# Fitting a minibinder to a VapC family toxin

A loop proline, set between two leucines, is the landmark of this binding site on a type II toxin-antitoxin system VapC family toxin from Verrucomicrobiota. The binder is a miniprotein of 63 residues. All structures and binding effects described here are computed predictions, not measurements.

Target sequence: MPMILLDTCTLLWLAMEPQKLSAHASTTLDQASIVWISAISAFEIAQKHAKGKLLLPLSPREWIETAMASHQLRLLPLDLESAVAAAALPNHHADPFDRLLIATAMHHQLTLVTPDPHIHAYPNLSTTW

Starting binder: RTLPPALSAAERERKLAGYKERYPENATFEFDPADPNVVVAEWEGYDSGGEDPELKTWRFRLQ

Here is the predicted structure of the unmutated complex.
């Protein structure tokens, strides 16, 4: 079974709005041997929360820990190779958080679970939705 | 993947009380009546359309 990486949107939906997952994404998550989230998604969530752009019922730290425990998610730190490679990606997507997730998935040979068609357009990236 | 082991009733009560103590103004917290291992958090949020506030709900399993 593939090892997978969630993008930030999929993490939020999995935890709080699972009805927004596609049937295929839901099945993929249930069957995966390891489901990763990136430290980059943790930063994005905390930053949006600090800016008032994301409302949460817990602190960002406790929300992330609770979501990880509830859904048996593993946290993947950002490594130097992924961070540097993100800057060299083709310009299909400007969002730096998504570029870091894309580079992370490529470097670690993970399948990125994402609804975003612009991310699906990247060559040499395994994606699903 | 397997779910984590269920907590005791006393452990569940302590965790619920802890959420209410730490976040009394962020949300309401109650056990899910269908599954006492699950907490339901409810809070007021907004959609991107600028409409009236919506009630948001999050169900999560206690650890």
């Amino acid at each position: 079974m593939p090892m997978i990486l969630l993008d930030t949107c999929t993490l939020l939906w999995l935890a709080m709005e699972p009805q927004k997952l596609s049937a295929h994404a839901s099945t993929t998550l249930d069957q995966a041997s390891i489901v990763w989230i990136s430290a980059i998604s943790a930063f994005e969530i905390a930053q949006k929360h600090a800016k008032g752009k994301l409302l949460l019922p817990l602190s960002p730290r406790e929300w992330i820990e609770t979501a990880m425990a509830s859904h048996q998610l593993r946290l993947l730190p950002l490594d130097l190779e992924s961070a540097v490679a993100a800057a060299a990606l083709p310009n299909h997507h400007a969002d730096p958080f998504d570029r870091l997730l894309i580079a992370t998935a490529m470097h670690h040979q993970l399948t990125l679970v994402t609804p975003d068609p612009h991310i699906h357009a990247y060559p040499n990236l395994s994606t699903t939705w | 993947r397997t779910l984590p082991p269920a907590l005791s009733a006393a452990e569940r009560e302590r965790k619920l009380a802890g959420y209410k103590e730490r976040y009394p103004e962020n949300a309401t917290f109650e056990f899910d009546p269908a599954d006492p291992n699950v907490v339901v958090a409810e809070w007021e949020g907004y959609d991107s359309g600028g409409e009236d506030p919506e009630l948001k709900t999050w169900r999560f399993r206690l650890q």

That proline, target P57, initially meets binder N26, A27, A41, W43 and W58. Binder R22, Y23 and F60 touch the following target helix, while binder R1 reaches its far end. Each step mutates the incumbent, the best design so far, and mutations carry forward only when the variant replaces it.

## The target helix and its flanking loops

Step 1 changes R to Y at position 1 and R to K at position 22. The predicted effect on binding, judged against the incumbent, is a reduction. Binder R1 originally lies against target V35 and Q72 and hydrogen bonds to the H71 backbone, while binder R22 forms a salt bridge with target E62. The variant has no reliable pose, and either mutation could be responsible.

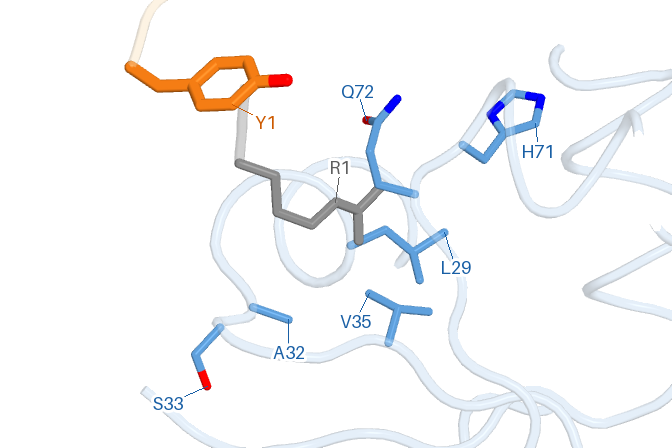
R to Y at position 1, overlaid on the earlier pose near target V35, H71 and Q72, with the old side chain gray, the new orange and target residues blue. Only one of the repeated predictions is pictured each time, with dashes for its possible hydrogen bonds; the text counts only contacts that most of the models share.

Step 2 combines R to Q at position 1, Y to F at 23, Y to A at 46 and F to L at 60. Modelled affinity falls sharply. Phenylalanine lacks the hydroxyl with which binder Y23 can hydrogen bond to target S59 and E62, but four mutations and an uncertain pose leave the cause open.

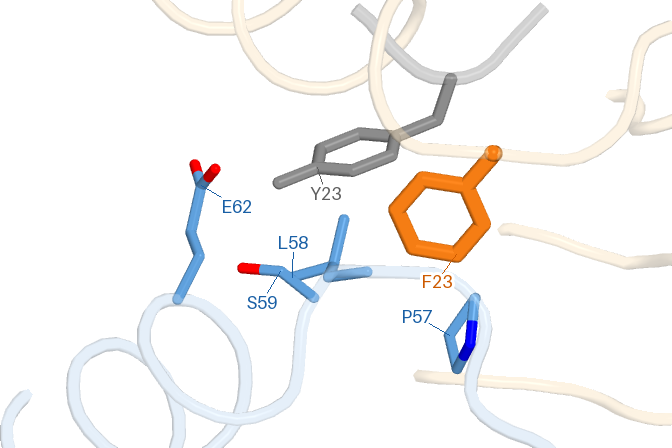
Y to F at position 23, overlaid on the earlier pose beside target L58, S59 and E62.

In step 3, R to Y at position 22 is predicted to be strongly detrimental to binding. The new contacts are uncertain, but uncharged tyrosine cannot form a salt bridge with target E62, a plausible reason for the loss.

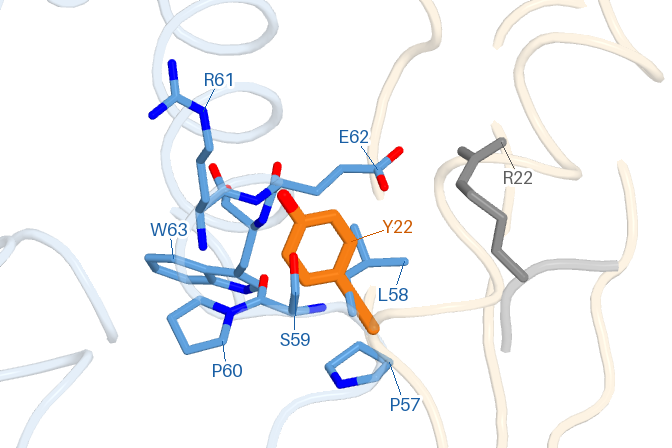
R to Y at position 22, overlaid on the earlier pose along target P57 through W63.

Step 4 makes T to I at position 2 and F to T at position 60. The computed effect is a large reduction in binding. In the incumbent, T2 only grazes target Q72, whereas F60 rests on target T66. Losing the ring is the likelier cause, though no dependable pose supports this.

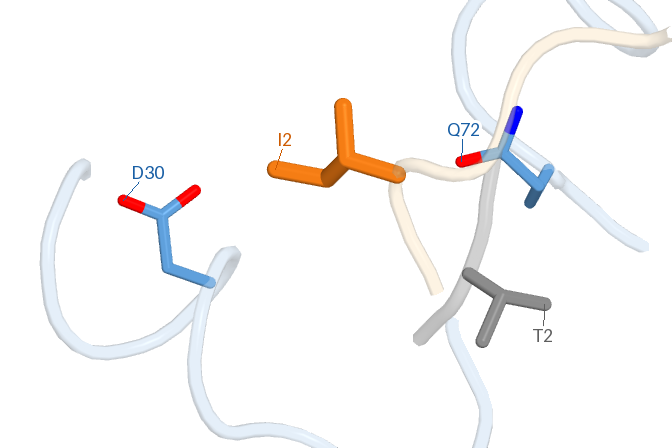
T to I at position 2, overlaid on the earlier pose near target D30 and Q72.

With R to Q at position 22 and F to L at position 29, in step 5, predicted affinity drops steeply. These mutations remove the charge facing target E62 and the ring against target L58. Both may matter, but the variant cannot be placed with confidence.

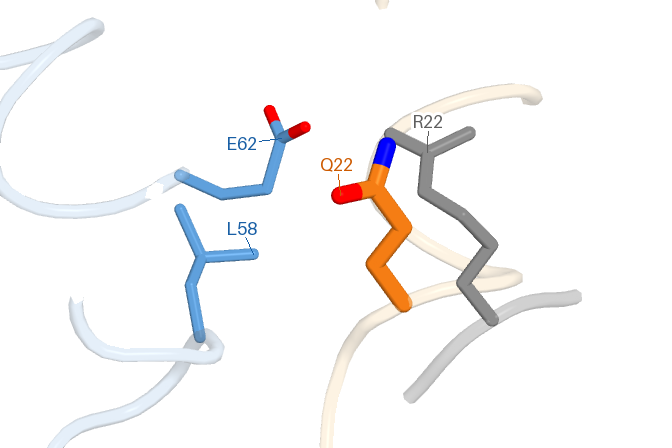
R to Q at position 22, with target L58 and E62.

Step 6, A to Q at position 27 with W to R at position 43, is predicted to harm binding. Both original residues touch target P57, and binder W43 also meets target M16. The new geometry is unresolved, but polar side chains probably suit this nonpolar patch poorly.

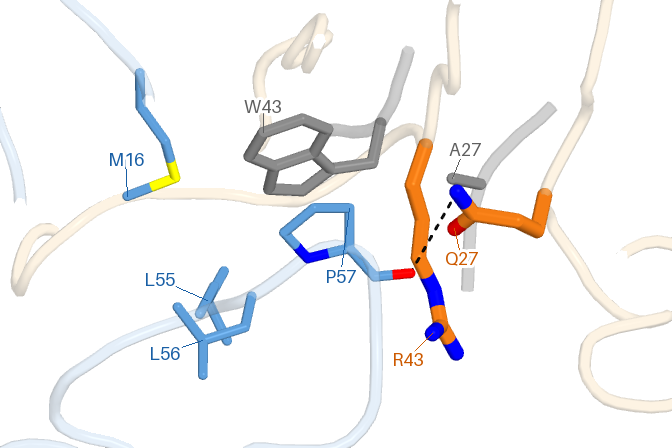
W to R at position 43 and A to Q at position 27, with target M16, L55, L56 and P57.

Step 7 pairs P to W at position 4 with F to N at position 60. The expected effect is a large reduction in binding. Binder P4 initially just brushes target A69 and Q72. No trustworthy pose emerges, and although the ring over target T66 is lost again, its contribution is not isolated.

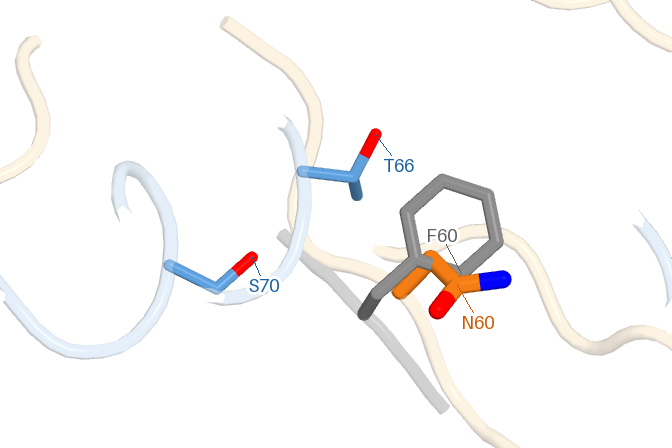
F to N at position 60, overlaid on the earlier pose beside target T66 and S70.

## Around the proline loop

With L to Q at position 3 and Y to I at position 23, in step 8, computed affinity falls greatly. Binder L3 has only a glancing contact with target Q72 to lose, while isoleucine cannot reproduce the tyrosine's hydrogen bonds to target S59 and E62. Without a settled pose, the contacts offer no firm explanation.

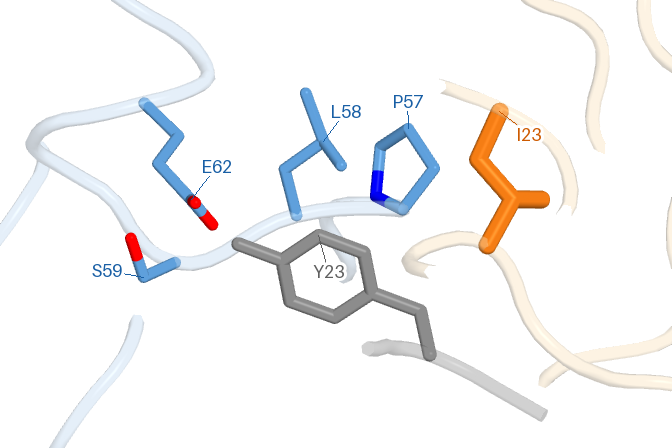
Y to I at position 23, with target P57, L58, S59 and E62.

Step 9, Y to S at position 23 with N to Q at position 26, is predicted to benefit binding, and the variant becomes the incumbent. Binder S23 trades the tyrosine's contacts for a hydrogen bond to the target P57 backbone, while Q26 makes no lasting contact. Binder R22 now also presses against target E62, and binder R1 gains target S33 and the L29 backbone. A small polar residue may let the binder settle differently.

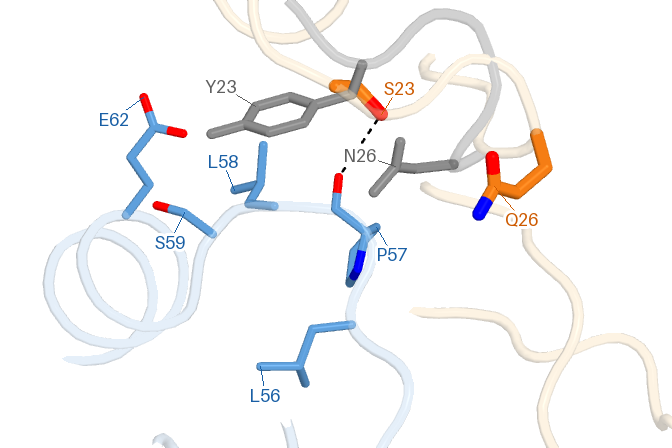
Y to S at position 23 and N to Q at position 26, with target L56 through S59 and E62.

Step 10 changes Y to M at position 19. The predicted effect on binding is a reduction. Binder Y19 spans target L58 and T66, whereas methionine reaches only L58. An aromatic ring may fill this space better than a flexible chain.

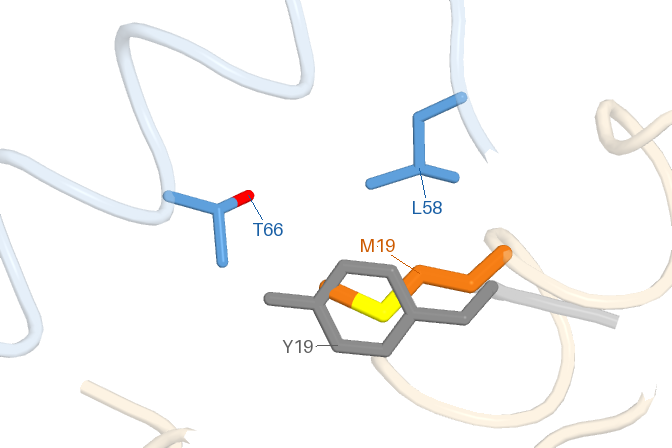
Y to M at position 19, with target L58 and T66.

## The binder's termini and central contacts

With L to F at position 3, in step 11, modelled affinity rises, and the mutation is kept. Where leucine skims target Q72, phenylalanine lies against both H71 and Q72, and binder R1 gains a backbone hydrogen bond with target A32. The broader side chain may help seat the N-terminus.

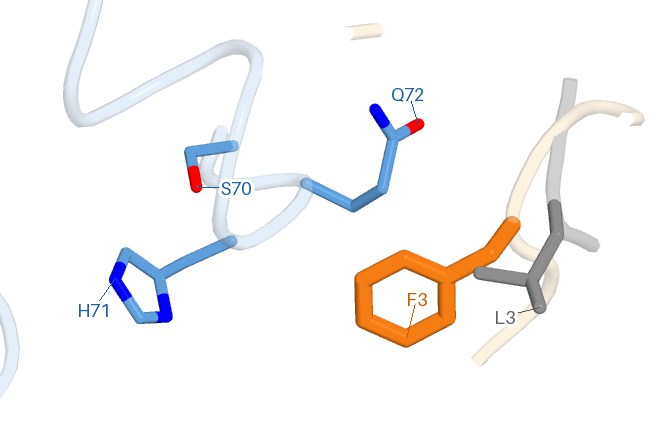
L to F at position 3, with target S70, H71 and Q72.

In step 12, S to Y at position 23 is predicted to be detrimental to binding. Tyrosine recovers its contacts with target L58, S59 and E62, but the bond to the P57 backbone goes. Binder Y19 also loses target T66, and binder R22 its packing against target E62. The larger residue seems to gain contacts at its neighbours' expense.

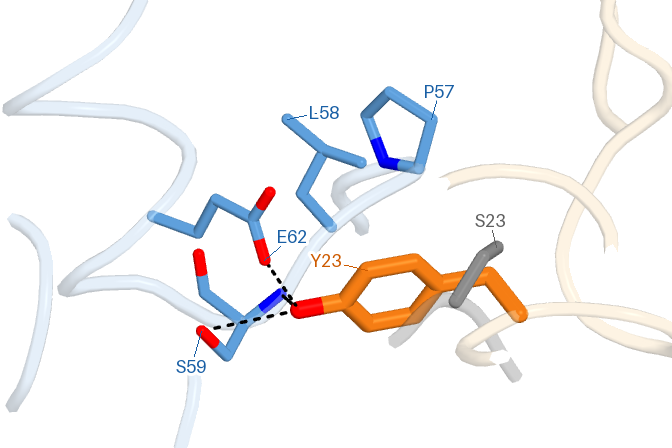
S to Y at position 23, with target P57, L58, S59 and E62.

Step 13 combines R to M at position 1, T to I at 2, Y to L at 19 and Q to R at 63. The computed effect is a large reduction in binding. Binder M1 lacks arginine's hydrogen bonds to the target backbone at L29, A32, H71 and Q72, and binder L19 loses target T66. Binder I2 remains peripheral. These losses probably outweigh the new bond from binder R63 to the target S70 backbone.

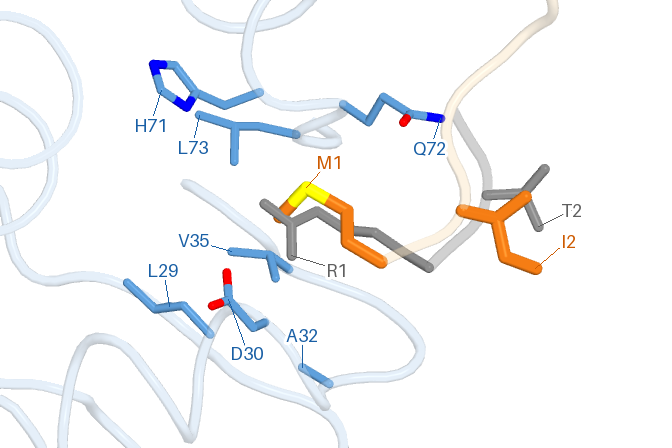
R to M at position 1 and T to I at position 2, near target L29, A32, V35, H71 and Q72.

Step 14 makes R to I at position 1, F to I at 29, A to Y at 41 and D to L at 47. Predicted affinity falls sharply. Isoleucine has no side-chain hydrogen bond donors to replace arginine's, and the mutations at 29 and 41 reshape the surface facing target P57 and L58. With no credible pose, these remain possible causes only.

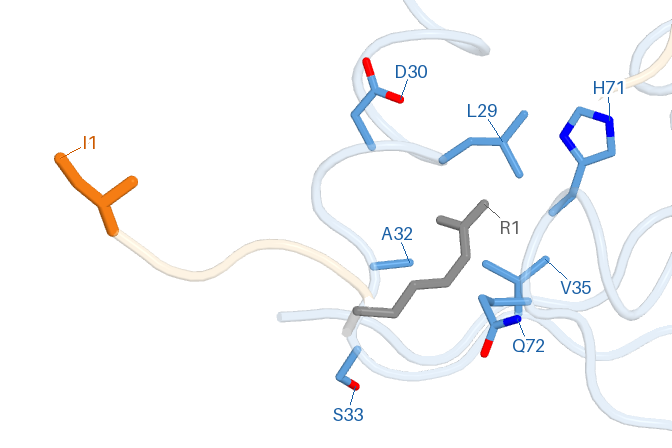
R to I at position 1, overlaid on the earlier pose near target L29, A32, H71 and Q72.

## The centre and rims of the site

Step 15 brings together Y to F at position 19, S to Y at 23, P to L at 53 and Q to R at 63. The set is predicted to benefit binding and yields a new incumbent. Binder F19 keeps target L58 and exchanges T66 for E62, while binder Y23 regains its hydrogen bonds. Binder R63 bonds to the target S70 backbone. Although binder L53 hardly reaches target L55, the unchanged binder Y46 now engages target G52, K53 and L55.

Tyrosine at 23 was unfavourable alone in step 12, so its value may depend on its neighbours, or the other mutations may offset its cost. None can take sole credit.

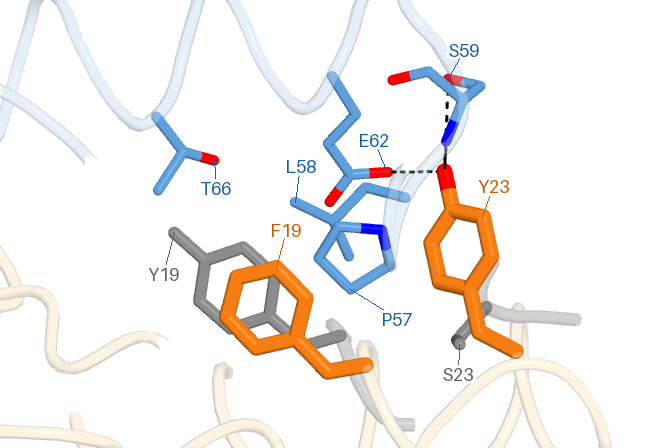
S to Y at position 23 and Y to F at position 19, with target L58, S59, E62 and T66.

Step 16 changes S to Y at position 48. The expected effect on binding is a reduction. Serine scarcely meets target K20, whereas tyrosine touches target C9 and L12 and hydrogen bonds to E44 and K48. However, binder D47 now sits near target E17, and repulsion between these acids may outweigh the gains.

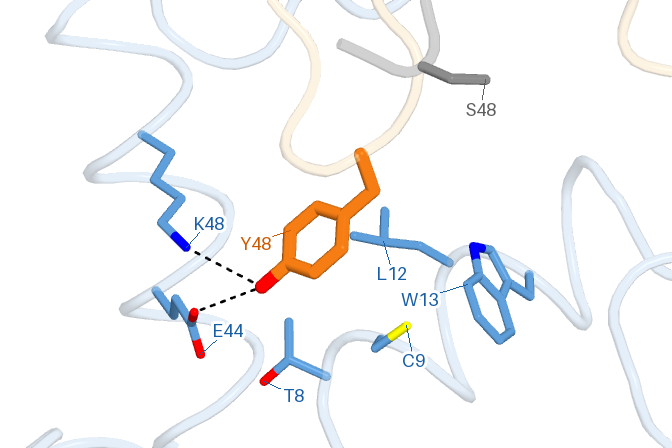
S to Y at position 48, with the old binder overlaid on the new pose near target C9, L12, E44 and K48.

With R to L at position 1, in step 17, modelled affinity falls. Leucine touches only target Q72 and makes none of arginine's hydrogen bonds, while binder F3 loses target H71. This suggests that arginine helps hold the whole N-terminal segment in place.

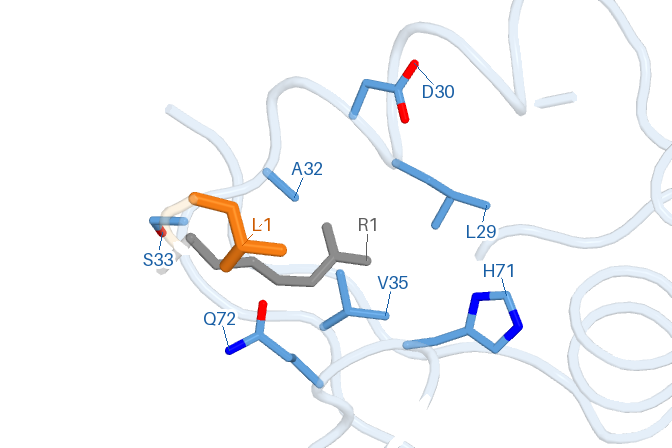
R to L at position 1, with target L29, A32, S33, V35, H71 and Q72.

## The interface as a whole

The best design is the incumbent from step 15, predicted to bind far better than the start, with a confidently modelled interface. It carries L to F at position 3, Y to F at 19, N to Q at 26, P to L at 53 and Q to R at 63.

Final binder: RTFPPALSAAERERKLAGFKERYPEQATFEFDPADPNVVVAEWEGYDSGGEDLELKTWRFRLR

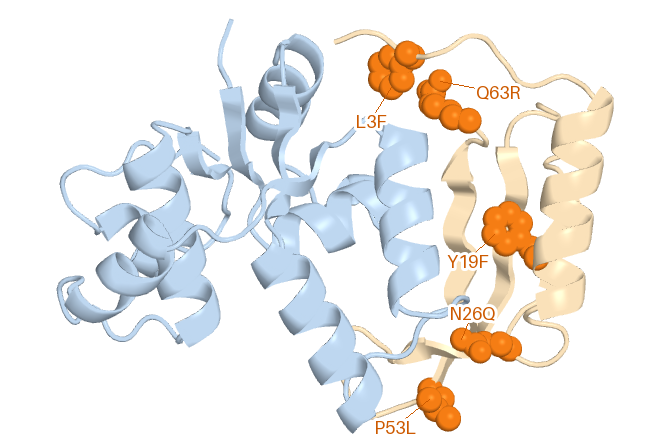
The final complex, with the target pale blue, the binder pale orange and side chains that differ from the start as orange spheres.

The predictions favor a largely aromatic surface over target M16, P57 and L58, supplied by binder F19, F29, W43 and W58 alongside the small A27, although W58 is never varied. Along the target helix, they favor arginine at binder position 22 facing E62 and, less certainly, phenylalanine at 60 over T66. Binder position 23 accepts a hydroxyl-bearing serine or tyrosine, depending on context.

At the rims, the models prefer binder R1 for hydrogen bonding to the target backbone and F3 for covering target H71 and Q72, with binder Y46 and R63 adding bonds to target G52 and S70. They argue against nonpolar residues at binder position 1, loss of charge at 22, replacing interface rings with smaller or charged side chains at 19, 29, 43 or 60, and added contacts that bring an acid close to target E17.